Designing a minibinder against a Microbacterium Hpt domain

How can a small protein grip a surface where greasy side chains lie among acids, arginines and serines? Covering hydrocarbon is favorable, but burying a polar group without a partner is costly. That is the problem on this largely helical face of an Hpt domain-containing protein from Microbacterium.

Target: MSSSVISESEPHLTVDPQRLERLCADLDGDTEAVTGFISAFVRMWPARLDRVRGAVHRNDVEAILDSALSIRSSSGMIGAAQLGAVAVDVERCGRRGDVTGAHALIPRLSTAGSATVTVLSEMLVAGRY

Starting binder, 76 residues: MSLEEEIRRAEAILRILRRGNAGLVQAIEEVIDIIDEKPNGEASEALYALERAHEKTWELYVRVRRRLRRLRRRAA

Backbone model:
Amino acid sequence: MSSSVISESEPHLTVDPQRLERLCADLDGDTEAVTGFISAFVRMWPARLDRVRGAVHRNDVEAILDSALSIRSSSGMIGAAQLGAVAVDVERCGRRGDVTGAHALIPRLSTAGSATVTVLSEMLVAGRY
Amino acid sequence: MSLEEEIRRAEAILRILRRGNAGLVQAIEEVIDIIDEKPNGEASEALYALERAHEKTWELYVRVRRRLRRLRRRAA
């Protein structure tokens, strides 16, 4: 009987509320600034996704890396861990020139991004910030 | 440079960055509206440049904000 090691993937939070609370505290409770950043993230997401898609379509390894790094950075700032994890995977593809791997990740990136935008949009409507 | 002077400089930088960040968000939203009405490559390039600027100035704003909190704790 072979013992299989089950690698349990920790579920990533769509948006980590503790990270957002820390961001708000770092800004001395400036909810307008936080709201502005969240709103910009929501508004920019379609263009960010399209940028990755375009880079993959053109086989542009450097653009794949650059666009993935941008998504990773902004996701980290708002605590979008699920989206950030996918962005890391796309970044790795860019670093190794693996355009086929990056292409295969686009559905995951789109799904994680849409989930993030949904959560953030709900926060904006609720006036949480 | 004295601790008090460091605090005043950090506060001044934060005021500038907060105003700049607000302006970048507004510009981003306006350019997105332009693209939504009529896609064009020049507006798309401008949007990318604005996004990069906003990311960097936001990162700097958060870093200086954190530094200011540390300085204030030292002064307390």

All structures and binding outcomes here are computed from models, not measured. Each candidate edits the binder and is compared with the parent sequence, the best design so far.

Candidate 1. Do E55→A and Y61→W strengthen binding? Prediction: No, binding gets much weaker. In the parent sequence, on the binder's second helix, E55 pairs with target R48 and hydrogen-bonds to target S70, while Y61 rests on target L27. Alanine cannot keep those polar bonds, and tryptophan needs more room. No reliable pose emerges, and either edit could be responsible.

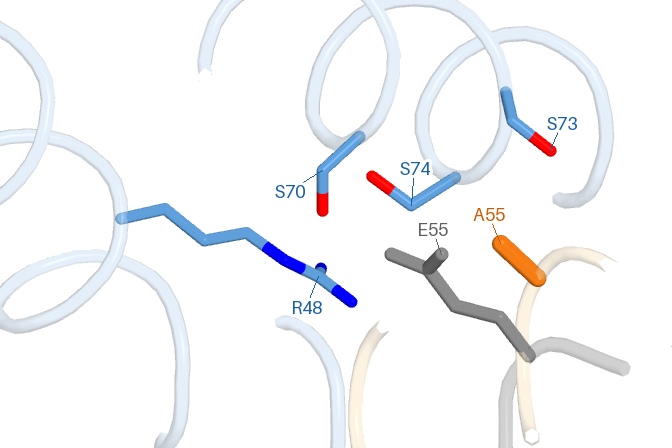
E55→A near target R48, S70, S73 and S74, with the old side chain gray, the new one orange and target residues blue. Only one of the repeated predictions is pictured each time, with dashes for its possible hydrogen bonds; the text counts only contacts that most of the models share.

Candidate 2. Suppose we introduce I32→V and H54→N. What happens to binding? Prediction: It decreases. On the first helix, I32 lies against target R43 and M44, whereas valine only grazes R43. On the second, H54 packs against target F37, which asparagine merely brushes. Both replacements are smaller, so the fit probably loosens.

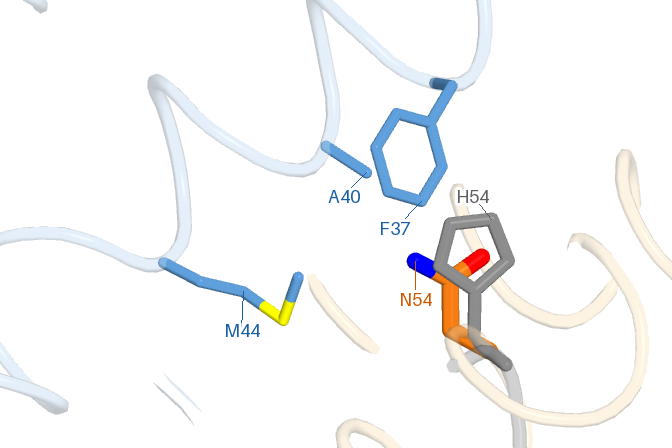
H54→N beside target F37, A40 and M44.

Candidate 3. What do I32→V and H54→L do to the strength of the complex? Prediction: They strengthen it. L54 sits against target F37, V32 contacts target R43, and binder V25 gains contact with target G36. Only position 54 differs from candidate 2, so leucine outperforms asparagine, plausibly because hydrocarbon suits the aromatic ring. Both edits enter the parent sequence.

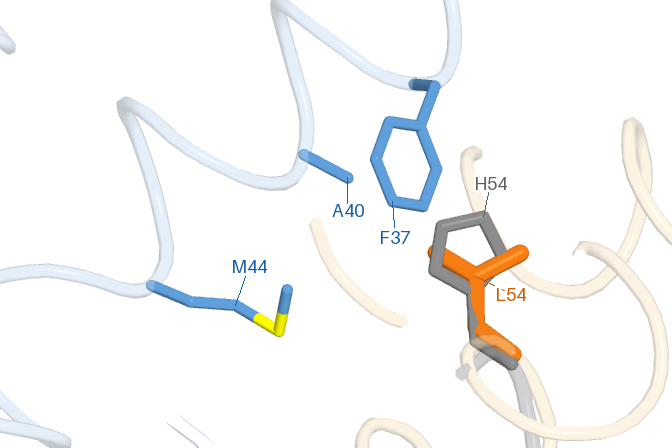
H54→L beside target F37, A40 and M44.

Candidate 4. Only edits that improve binding make the cut. Does V62→E qualify? Prediction: It doesn't; binding drops sharply. V62, on the second helix, lightly touches target L23 and L27. With glutamate the pose shifts, E62 just reaches target R19, and salt bridges to target D30 and R51 disappear. A charge seems unwelcome beside those leucines.

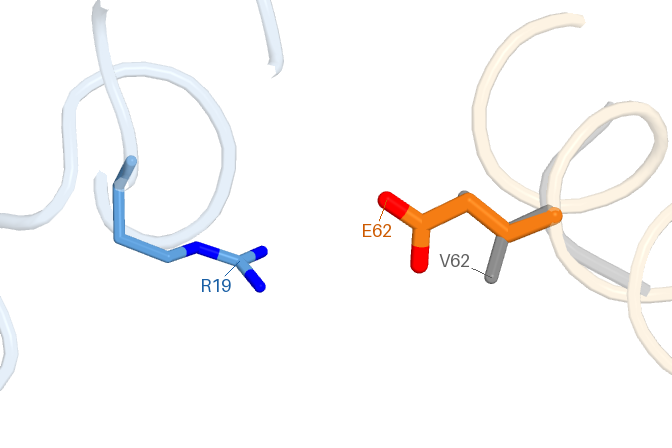
V62→E near target R19, with the old binder laid onto the new pose.

Candidate 5. If V32→I and E55→G were the only differences from the parent sequence, would binding remain the same? Prediction: No, it would decrease. Isoleucine regains target M44, but glycine gives up the bonds to target R48, S70 and S74 and scarcely meets target M77. Glycine also destabilizes helices, making it the likelier cause, though it is not tested alone.

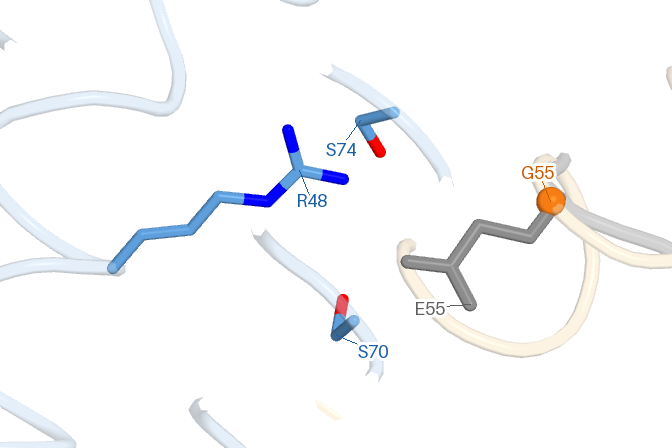
E55→G near target R48, S70 and S74.

Candidate 6. Do R18→H and W58→Y tighten binding? Prediction: No, it gets far weaker. On the first helix, the salt bridge from R18 to target D30 becomes a hydrogen bond. On the second, W58 covers target L23, L27, A33, F37 and M77, while tyrosine loses L23 and A33. A hydroxyl may sit poorly in this greasy patch, but the two effects cannot be separated.

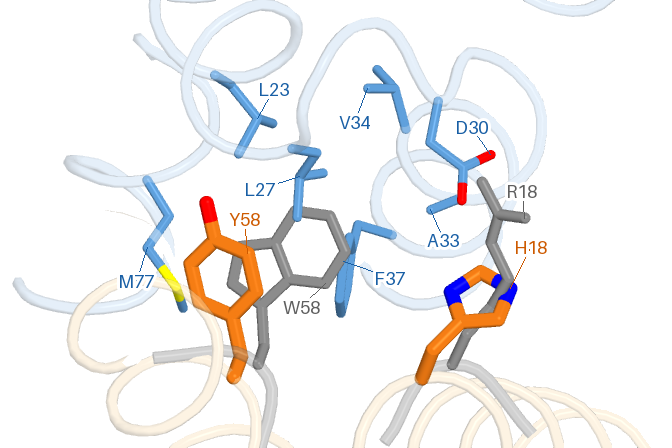
W58→Y and R18→H with target L23, L27, D30, A33, F37 and M77.

Candidate 7. What happens to binding if we introduce V62→W? Prediction: It falls steeply. Valine's light contact with target L23 and L27 might suggest spare room, yet tryptophan yields no dependable pose. With no new contacts to inspect, we can only infer that the ring is too bulky.

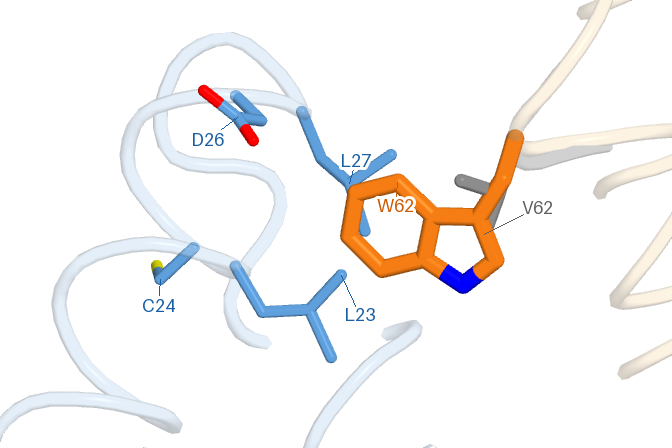
V62→W near target L23, C24, D26 and L27, with the variant laid onto the earlier design's pose.

Candidate 8. What does W58→F do to the complex? Prediction: It strengthens it. Phenylalanine keeps tryptophan's partners, target L23, L27, A33, F37 and M77. Binder L47 now meets target M44, and binder V62 settles against target L27. A smaller, wholly nonpolar ring may let the helix seat more closely. F58 is carried forward.

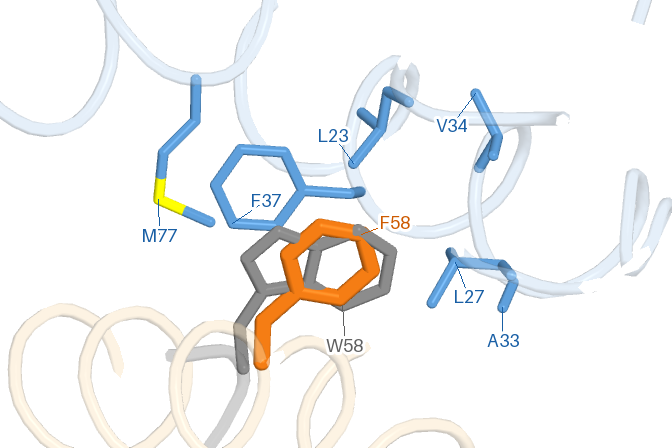
W58→F among target L23, L27, A33, V34, F37 and M77.

Candidate 9. Does R18→M qualify as an improvement? Prediction: It doesn't; binding goes down. Arginine forms salt bridges with target D30 and E32, whereas methionine hardly reaches D30. This edit comes alone, so losing a polar partner for those acids is the natural explanation.

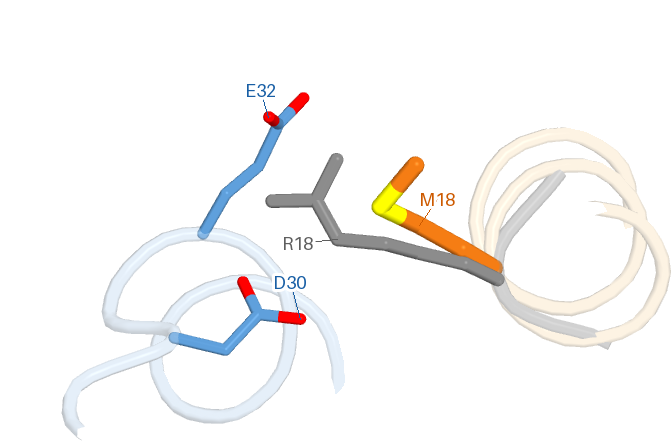
R18→M beside target D30 and E32.

Candidate 10. With A22→K and E55→N as the only differences, would binding stay the same? Prediction: No, it would increase. A22, on the first helix, has no lasting contact, but lysine reaches the opposite charge of target E32. Asparagine trades glutamate's bonds to target R48, S70 and S74 for packing against target M77. The credit cannot be divided, and both edits are kept.

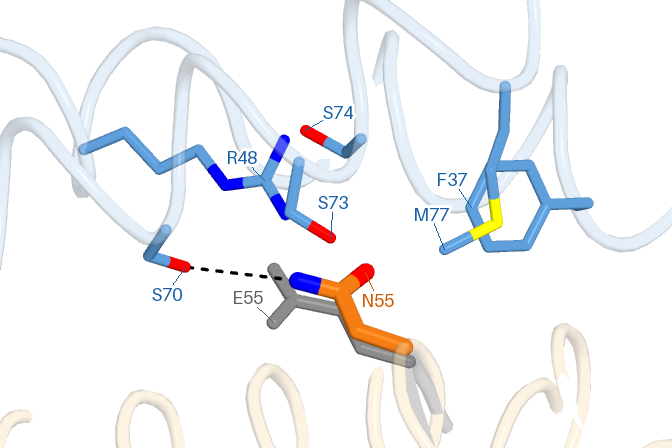
E55→N near target R48, S70, S73, S74 and M77.

Candidate 11. Do R65→H and R66→L strengthen binding? Prediction: Yes, they do. Late in the second helix, H65 stays against target L27 and L66 against target D26, but the arginines' salt bridges to target D28 and D26 vanish. Binder N55 gains a hydrogen bond to the backbone of target S70. Exposed salt bridges may be worth little here, though the contacts do not fully explain the gain. Both edits join the parent sequence.

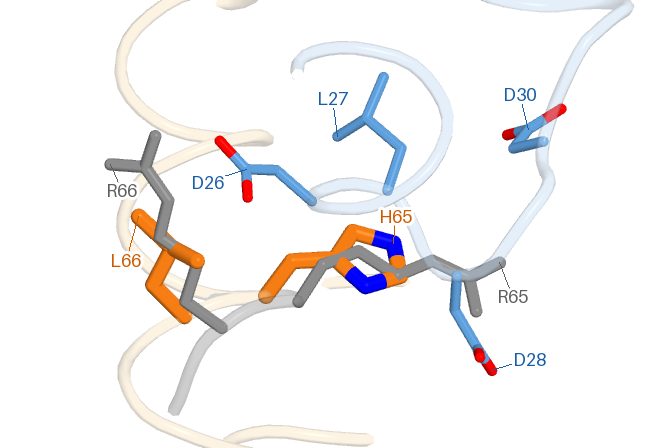
R65→H and R66→L beside target D26, L27, D28 and D30.

Candidate 12. Suppose we make Y48→W and H65→K. How does binding respond? Prediction: It decreases. On the second helix, tryptophan extends tyrosine's contact with target R51 to A47 and R48, and lysine restores the bridge to target D28. However, binder N55 loses its bonds to target S70, and binder I28 leaves target A40. The local gains may come at the expense of the overall fit.

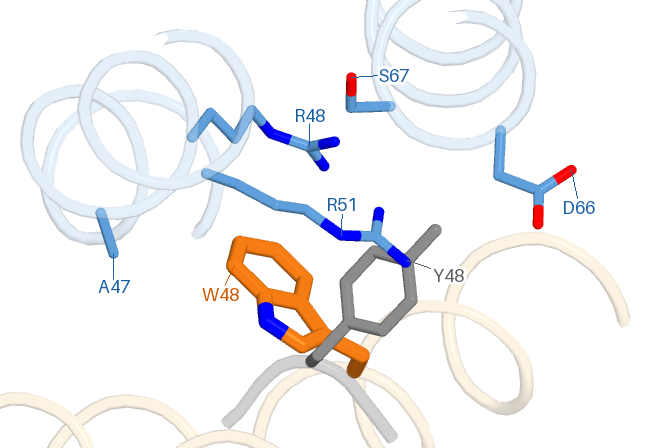
Y48→W near target A47, R48 and R51.

Candidate 13. What do E29→Q and N55→H do to binding strength? Prediction: Nothing notable. On the first helix, glutamine preserves glutamate's hydrogen bond to target S39. Histidine drops the bonds N55 now makes to target R48 and S70, but keeps target M77 and adds S73. Packing may offset the lost bonds. The parent sequence stands.

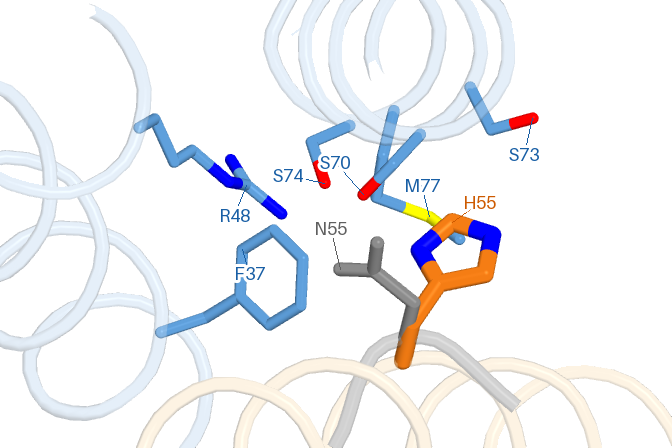
N55→H near target R48, S70, S73 and M77.

Candidate 14. Do K22→R and D33→S make the cut? Prediction: They don't; binding is essentially flat. Arginine keeps lysine's salt bridge to target E32, while serine, on the first helix, replaces aspartate's bridge to target R43 with a hydrogen bond. Both target residues retain a partner, which may explain the tolerance. Neither edit is adopted.

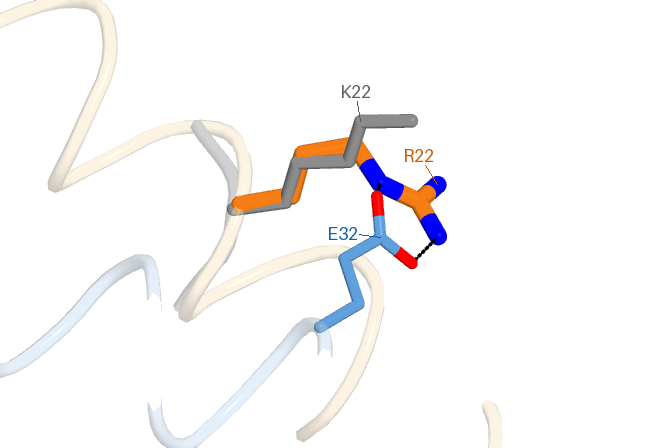
K22→R beside target E32.

Candidate 15. If only R18→Q and E29→D were changed, would binding remain the same? Prediction: Yes, roughly. Glutamine gives up both salt bridges but, unlike methionine, hydrogen-bonds to target D30. Aspartate leaves target S39 and pairs with target R43, possibly compensating. The parent sequence is retained.

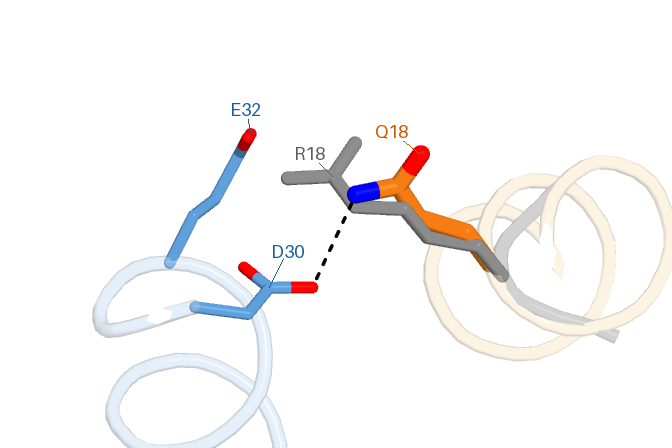
R18→Q beside target D30 and E32.

Candidate 16. Do L54→A and L66→Y strengthen binding? Prediction: No, it becomes much weaker. Alanine loses leucine's hold on target F37. Tyrosine stays against target D26 and adds a hydrogen bond, but binder R69 loses its salt bridge to that acid. Uncovering F37 would fit the earlier result with asparagine, although tyrosine may share the blame.

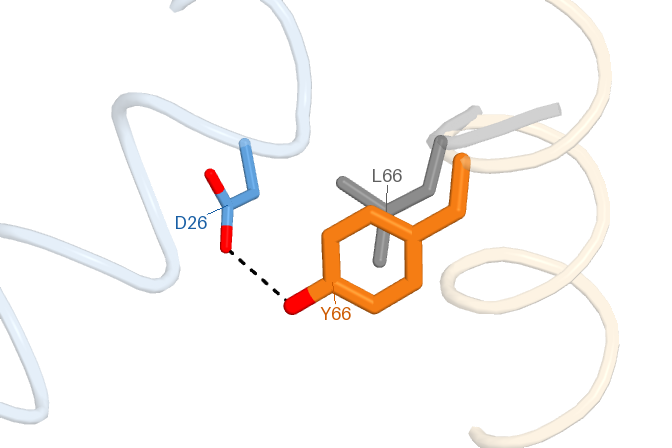
L66→Y beside target D26.

The best design overall is candidate 11, predicted to bind far better than the start. It carries A22→K, I32→V, H54→L, E55→N, W58→F, R65→H and R66→L.

Final binder: MSLEEEIRRAEAILRILRRGNKGLVQAIEEVVDIIDEKPNGEASEALYALERALNKTFELYVRVHLRLRRLRRRAA

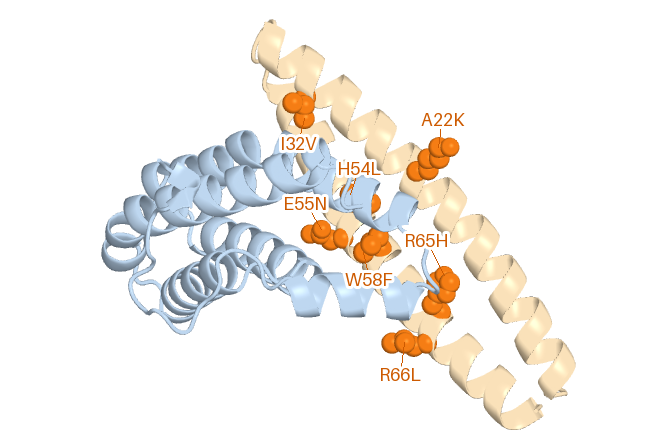
The final complex, with the target pale blue, the binder pale orange and side chains that differ from the start as orange spheres.

So what does this target want? The predictions favor a fitted nonpolar center on the binder's second helix: leucine at 54 against target F37, phenylalanine at 58 across target L23, L27, A33, F37 and M77, and a small valine at 62 beside target L27. Binder V25, I28 and L47 extend the packing over target A40 and M44.

Around that center, they favor polar partners: arginine at 18 and a positive charge at 22 for target D30 and E32, acids or hydrogen-bonding groups for target R43 and R48, and asparagine or perhaps histidine at 55. Salt bridges from 65 and 66 appear dispensable. The predictions argue against glutamate or tryptophan at 62 and methionine at 18. Less certainly, because those edits come in pairs, they discourage alanine or asparagine at 54, alanine or glycine at 55, and tyrosine at 58.